# Changes to a nanobody against a bacterial nucleotidyltransferase domain protein

## The starting design

The starting design was a 125-residue nanobody (VHH) modelled against a bacterial polymerase beta nucleotidyltransferase domain-containing protein. All structures and shifts in binding described here were computed, not measured.

Target sequence: MNIDNLTRDSIKQEIVKCLSGEGEIRKIVIFGSFIKSCDPHDIDIAVFEDSADSYLTLALKYRQKMRLLSRRIPVDVFPLRTGVHEASFLVEVEKGEVIYEK

Starting nanobody: EVQLLESGGGEVQPGGSLRLSCAASGFTIVAYMESWYRQAPGKQREWVSTIFDNGKTFYAESVKGRFTISRDNAKNTLYLQMSSLRAEDTAVYYCAKVGYTEEDYYNRYIVKEYWGQGTLVTVKP

Predicted complex (target, then binder):
Amino acid sequence: MNIDNLTRDSIKQEIVKCLSGEGEIRKIVIFGSFIKSCDPHDIDIAVFEDSADSYLTLALKYRQKMRLLSRRIPVDVFPLRTGVHEASFLVEVEKGEVIYEK
Amino acid sequence: EVQLLESGGGEVQPGGSLRLSCAASGFTIVAYMESWYRQAPGKQREWVSTIFDNGKTFYAESVKGRFTISRDNAKNTLYLQMSSLRAEDTAVYYCAKVGYTEEDYYNRYIVKEYWGQGTLVTVKP
Repeated sequence: MNIDNLTRDSIKQEIVKCLSGEGEIRKIVIFGSFIKSCDPHDIDIAVFEDSADSYLTLALKYRQKMRLLSRRIPVDVFPLRTGVHEASFLVEVEKGEVIYEK
Repeated sequence: EVQLLESGGGEVQPGGSLRLSCAASGFTIVAYMESWYRQAPGKQREWVSTIFDNGKTFYAESVKGRFTISRDNAKNTLYLQMSSLRAEDTAVYYCAKVGYTEEDYYNRYIVKEYWGQGTLVTVKP
């Protein structure tokens, strides 16, 4: 993956900018290889939300909002419904970096 | 009511292998996130592995390289291939699926978490 045109901070700011208008989003966490590697292959994003919409609806919406970024580096987005998932089965996400929280 | 059924547990020697299976009974669950958990006697339930509908997989550090999560979409069945088993892997293993039934999809979109009853894996000392 080529990230020569972007710094890590620039990528984080772009993600928040793309998603900040979505009122259901409570927290965004970057995890996986982006956190662990100097040369990440993709960006894994957990989006904690309190929407009534389906997982598929939210995943498609968030992917569309980030489509320009994803042309430069693959982005995988994982909407996680607050109150549904037990915190312990999200250990990999809990090791990630919170980039947005309200 | 939708129930998940685990199978494939049993006794095994250290270094051995087992394959756990998990399927829904009575309904088809459209799951976008499927996981394995385990609970050793006297311990809290511990996350083991997760697979998402896009094929991405994640593993607890304690099982990386030894366990493989997978699914068979045609059978709507979740698997956990366990190898190089150790005594500390002894636990009741639970599957969990997050998603909805086909009925919920058409009437009202409601995300639910479904759990199995567990299957015992014992790794002999």

Residues are numbered sequentially along each chain, not by an antibody scheme.

The nanobody's CDR2 loop lay against the target's strands. Binder F52, K56 and F58 gathered around target F78, and K56 formed salt bridges with target D42, D44 and D76. Binder M33 in CDR1, with framework residues Y37 and W47, met F89 on a target helix. Binder Y32 rested on target Y55, and binder Y109 on target D53 and S54. Like charges faced each other where binder K64 approached target K36 and binder E113 approached target E86.

Each trial altered the template, meaning the best design up to that point, and was judged against it. Changes always refer to binder residues.

## Trial 1: F52H + F58N

Two CDR2 phenylalanines became polar residues. F52 had touched target F78, while F58 had lain against target F31, D44, F78 and E92. The variant was a poorer predicted binder than the starting design. It could not be placed reliably on the target, perhaps because histidine and asparagine offer less hydrophobic surface to an aromatic patch.

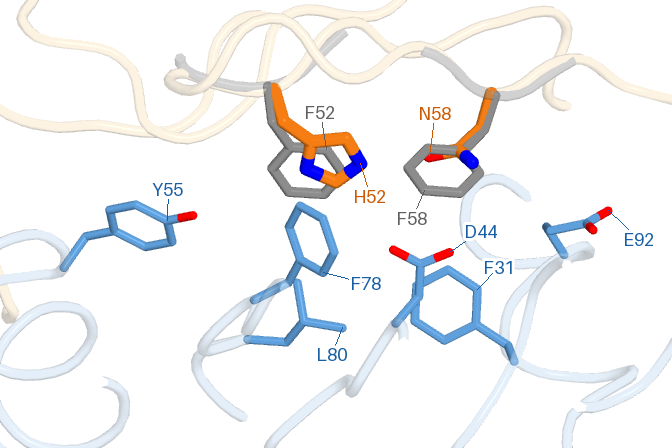
F52H and F58N are shown with the variant laid onto the template's pose, old side chains in gray, new ones in orange, and target residues including F31, D44 and F78 in blue. Here and below, any dashes link polar atoms that lie close in one sampled model; only those that persist from model to model count as bonds in the text.

## Trial 2: V98Q + E113F

In CDR3, V98 had grazed target V84, and E113 had sat near the similarly charged target E86. With glutamine and phenylalanine in their places, the design was predicted to bind more weakly. No dependable complex emerged. Any relief of charge repulsion may have been outweighed by the polar glutamine or the bulky ring.

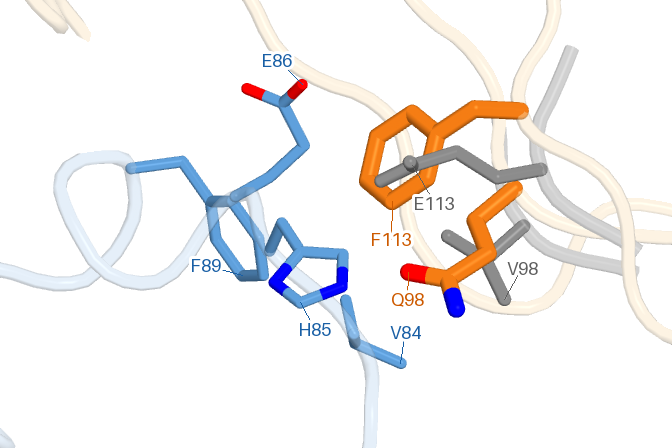
V98Q and E113F are shown with target V84, H85, E86 and F89.

## Trial 3: Y32M + Y109A

This trial replaced two tyrosines: Y32, which had leaned on target Y55, and Y109, which had covered target D53 and S54. The result was a poorer predicted binder whose position on the target was uncertain. Flexible methionine and small alanine probably could not reproduce the packing of the rings, although the two effects were not separated.

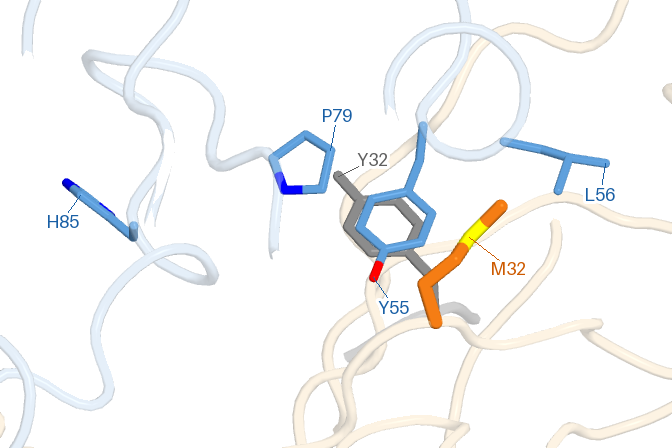
Y32M is shown with target Y55, L56, P79 and H85.

## Trial 4: Y32W + V98Q

Y32, the neighbour of target Y55, grew to tryptophan, and V98, at the edge of target V84, became glutamine. The pair was predicted to bind more weakly, and its contacts could not be established. Both designs containing V98Q had lost ground, which hinted that a polar side chain suited that spot poorly, but each carried another change as well.

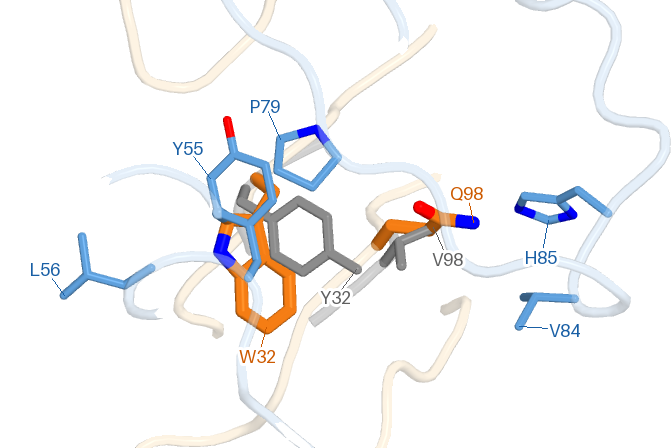
Y32W and V98Q are shown with target residues including Y55, V84 and H85.

## Trial 5: A31V + E102L

Both changes added hydrophobic surface, at A31 in CDR1 and E102 in CDR3, neither of which had made lasting contact with the target. This design was a poorer predicted binder and lacked a trustworthy pose. The contacts did not explain the loss. The starting design remained the template.

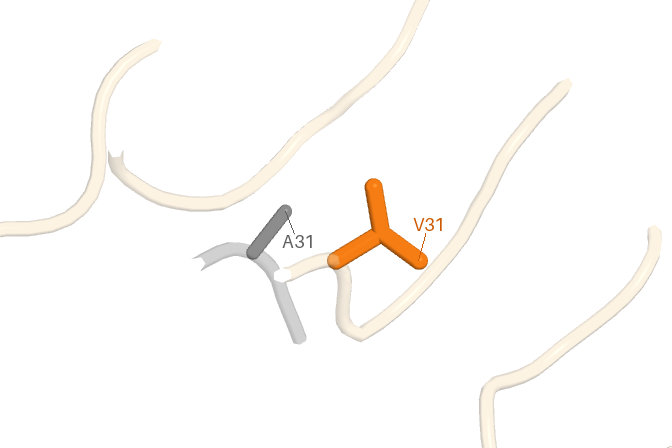
A31V is shown with no target residue near enough to draw.

## Trial 6: D53I + E113I

Two acidic residues became isoleucine. Binder D53 in CDR2 had only brushed target Y55, and binder E113 had faced target E86. The variant was predicted to bind far more tightly and became the template.

I53 now packed against target Y55, while I113 lightly touched target A87. Elsewhere, target R81 gained a backbone hydrogen bond with binder Y109 and a packing contact with binder V111. The gain plausibly came from giving the target's tyrosine a hydrophobic partner, removing repulsion between the glutamates and letting CDR3 settle closer. Neither change was tested alone.

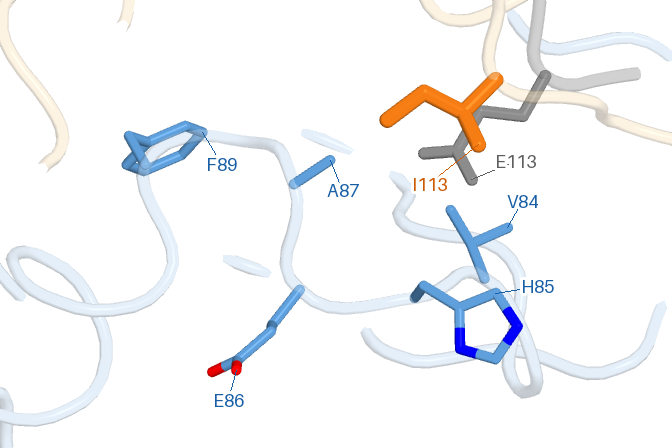
E113I is shown with target V84, H85, E86, A87 and F89.

## Trial 7: F52N + I53L

In the new template, F52 touched target F78, L80 and F89, and I53 touched target Y55. Changing them to asparagine and leucine gave a much poorer predicted binder with no reliable placement. A small amide would probably fill the hydrophobic site of F52 badly, though leucine's different branching may also have mattered.

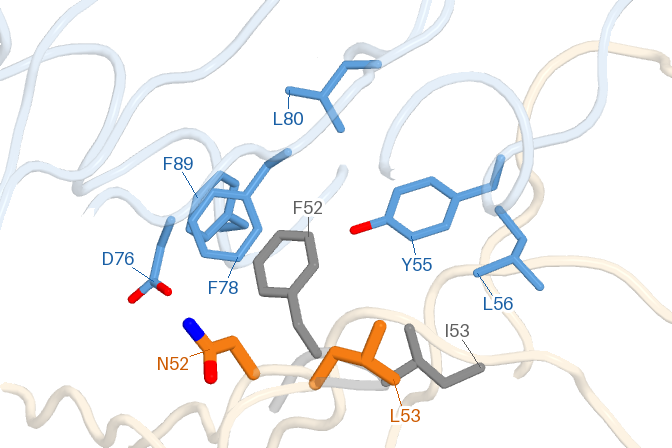
F52N and I53L are shown with target residues including Y55, F78, L80 and F89.

## Trial 8: Y32P + V111A

Proline replaced Y32, which had rested on target Y55, and alanine replaced V111, which had contacted target R81 and V84. The design was predicted to bind far more weakly. Its arrangement on the target was unresolved, so contacts offered no explanation. Proline restricts the backbone and alanine removes bulk, and the loops of this template may have been unable to adjust.

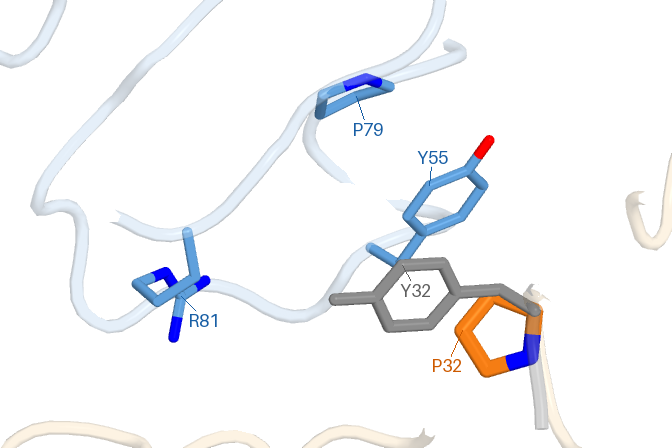
Y32P is shown with target Y55, P79 and R81.

## Trial 9: F58L + Y109D

F58 had packed against target F31 and F78. Y109 had lain along target A52, D53 and S54, with a backbone hydrogen bond to target R81. Substituting leucine and aspartate produced a far poorer predicted binder, for which no convincing complex was found. Both changes removed aromatic surface, and the aspartate may also have been repelled by target D53.

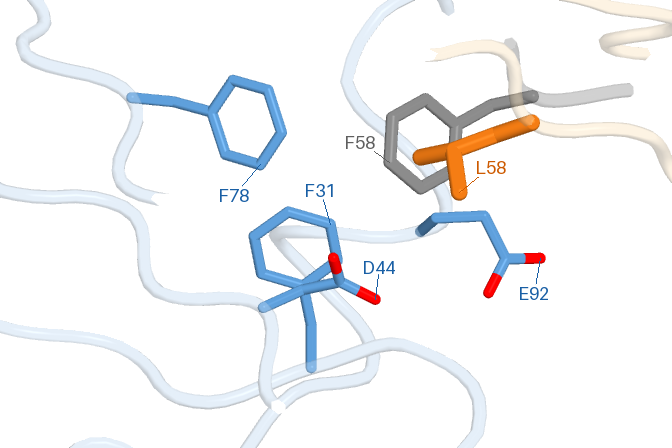
F58L is shown with target F31, D44, F78 and E92.

## Trial 10: F52L + K56V

Leucine took the place of F52 among target F78, L80 and F89. Valine replaced K56, which had touched target F78 and paired with target D42, D44 and D76. This variant was predicted to bind much more weakly, and its pose was in doubt. Valine cannot form salt bridges, so leaving the acidic cluster without a partner was a likely cost, possibly compounded by the missing ring.

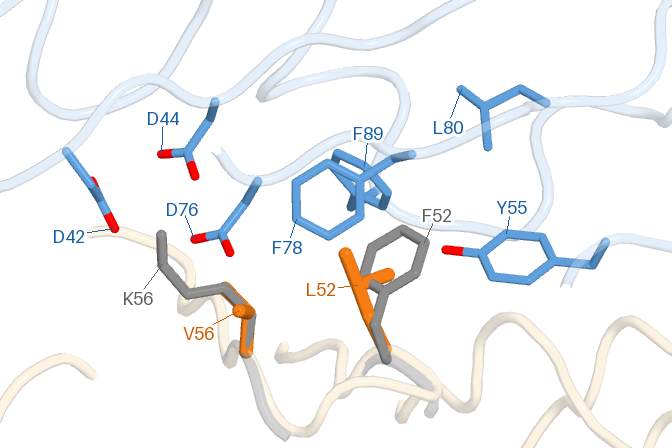
F52L and K56V are shown with the variant laid onto the template's pose, near target residues including D42, D44, D76 and F78.

## Trial 11: Y32P + Y106G + V111A

Y32, beside target Y55, became proline, and V111, beside target R81 and V84, became alanine. Glycine also replaced Y106, a CDR3 residue without a persistent target contact. The combination was a better predicted binder, and all three changes entered the template.

P32 and A111 kept the partners of their predecessors, and G106 still made no steady contact. Binder Y100 gained packing against target Y55 and R81, and binder R108 against target A52. Only Y106G distinguished this design from that of trial 8, so it accounted for the reversal in this background. Glycine may have allowed CDR3 to adopt a shape that accommodated the other changes.

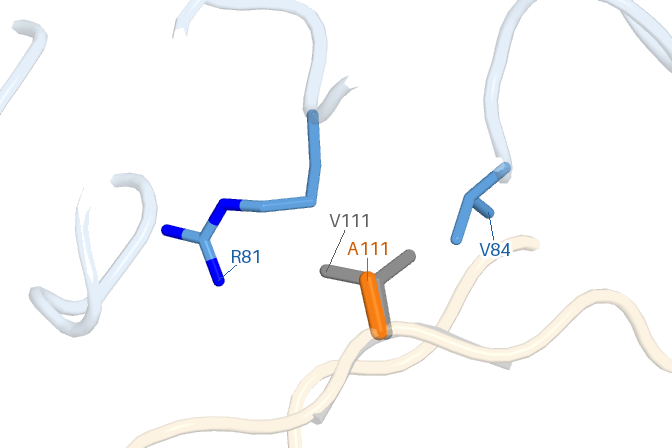
V111A is shown with target R81 and V84.

## Trial 12: V98I + Y105F

V98, which now lay against target H85, was enlarged to isoleucine. Y105, with no stable target contact, lost its hydroxyl group. The design was predicted to bind more weakly than the template. I98 met target F89 instead of H85, and binder W47 lost its contact with target E92. The changes may have disturbed packing along that target helix, though either could have been responsible.

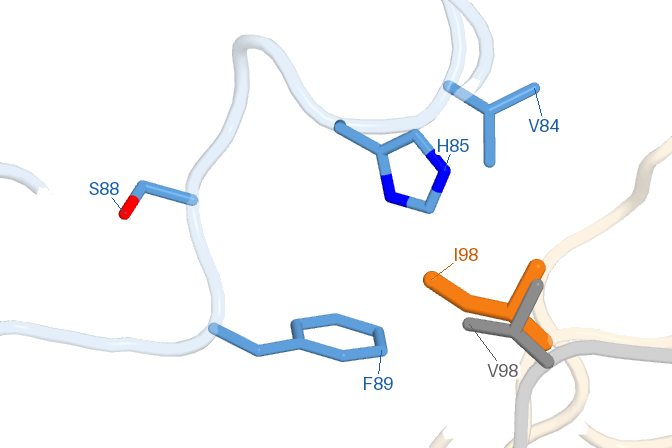
V98I is shown with target V84, H85, S88 and F89.

## Trial 13: F58R + Y100Q + N107Y

F58 had been surrounded by target F31, D44, F78, F89 and E92. Y100 had touched target Y55 and R81 and hydrogen-bonded to target H85, while N107 had skimmed target A52. With arginine, glutamine and tyrosine respectively, the nanobody was a much poorer predicted binder and could not be positioned with confidence. Every replacement of F58 had accompanied a loss, suggesting that this site favored a phenyl ring despite the nearby acids. The CDR3 changes could also have contributed.

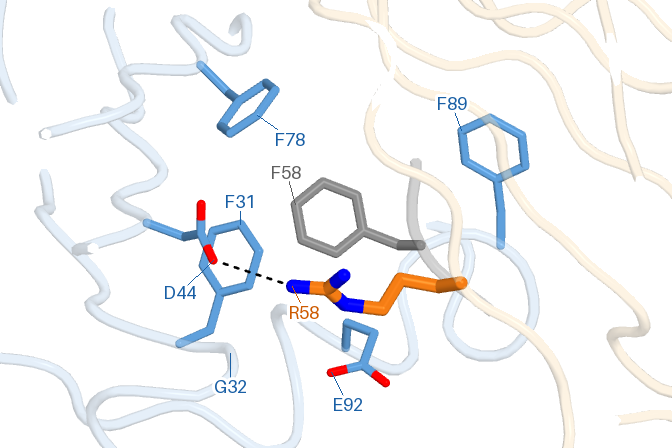
F58R is shown with target residues including F31, D44, F78, F89 and E92.

## Trial 14: P32R + T50S

Arginine replaced P32, which had contacted target Y55, and serine replaced T50, a CDR2 residue just within reach of target F89. The variant was predicted to bind far more weakly. No clear binding mode emerged, but a long, charged side chain may have fitted badly where proline had sat, particularly with target R81 nearby.

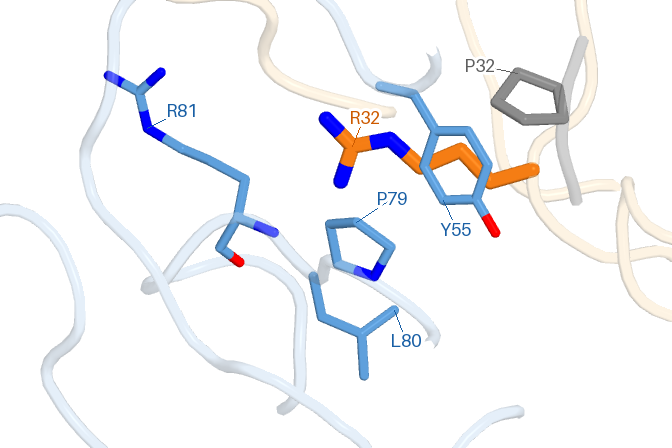
P32R is shown with target Y55, P79, L80 and R81.

## Trial 15: Y109G + K112V

Y109 had covered target D53 and S54 and made backbone hydrogen bonds with target A52 and R81. K112 had made only marginal contact with target V84. Changing them to glycine and valine yielded a far poorer predicted binder.

G109 kept only the hydrogen bond to target R81, and V112 had no steady partner. Binder Y100 and A111 both lost their packing against target R81. The tyrosine may therefore have braced this stretch of CDR3 as well as supplying its own contacts.

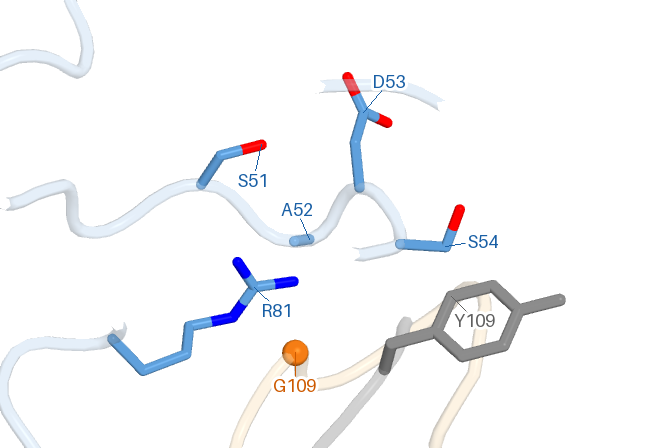
Y109G is shown with target S51, A52, D53, S54 and R81.

## Trial 16: F52I + Y59R + R108M

F52, against target F78 and F89, became isoleucine. Y59, at the fringe of target E92, became arginine, and R108, against target A52, became methionine. The resulting design was predicted to bind much more weakly, with no pose firm enough to interpret. Histidine, asparagine, leucine and isoleucine at binder position 52 had all appeared in losing designs. That pattern suggested a preference for phenylalanine, although other changes were always present.

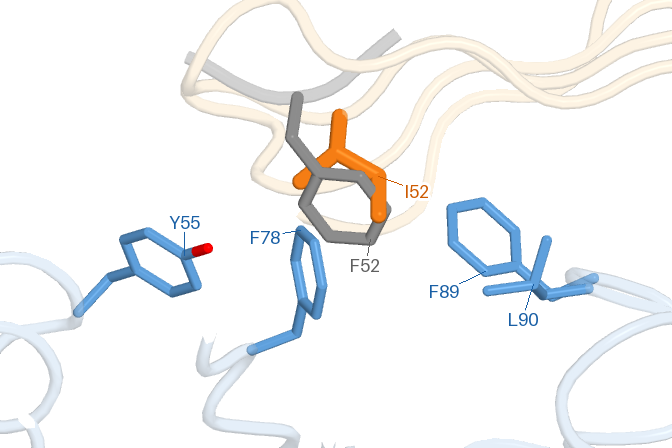
F52I is shown with target Y55, F78, F89 and L90.

## Trial 17: V98I + E103D

Isoleucine replaced V98 beside target H85, and E103, a CDR3 residue with no consistent target contact, was shortened to aspartate. This design was predicted to bind more tightly, and both changes were kept.

I98 touched both target V84 and H85, while D103 made no steady contact. Binder M33 gained packing against target H85 and binder W115 against target E86, although binder Y100 lost target R81 and binder I113 lost target V84. Trial 12 had put V98I into the same template with the opposite result, so the accompanying change mattered. E103D may have helped, or Y105F may have hurt, perhaps by altering how the loop presented I98.

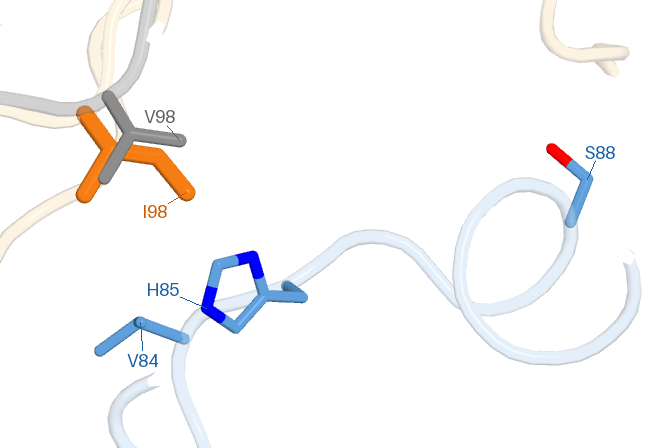
V98I is shown with target V84, H85 and S88.

## The final design: Y32P + D53I + V98I + E103D + Y106G + V111A + E113I

The best design came from trial 17 and retained the changes of trials 6 and 11. It was a far better predicted binder than the starting design, and its interface was modelled with confidence.

Final sequence: EVQLLESGGGEVQPGGSLRLSCAASGFTIVAPMESWYRQAPGKQREWVSTIFINGKTFYAESVKGRFTISRDNAKNTLYLQMSSLRAEDTAVYYCAKIGYTEDDYGNRYIAKIYWGQGTLVTVKP

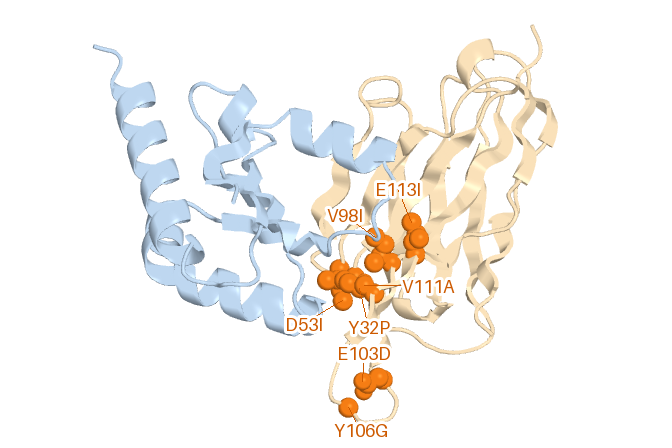
The whole final complex is shown with the target in pale blue, the binder in pale orange and the side chains that differ from the start as orange spheres.

## What this target wants from a binder

The predictions favored an aromatic core in CDR2 with a positive charge beside it: binder F52 and F58 around target F78, and binder K56 reaching target D42, D44 and D76. Binder M33 and W47 covered target F89, but neither was varied.

In CDR3, they favored binder Y109 along target A52 to S54, binder Y100 beside target Y55, and aliphatic side chains at binder positions 98 and 111 near target V84. Isoleucines at binder positions 53 and 113 were preferred, as a pair, to acidic residues. Proline at binder position 32 and alanine at 111 were favored only with glycine at 106, a reminder that residues without target contacts can decide an outcome.

The designs to avoid, by these predictions, were those that stripped the rings from binder positions 52, 58 or 109, removed the charge at 56, or placed glutamine at 98 or arginine at 32. Because these changes always came in combination, the warnings were best supported where several different replacements fared poorly.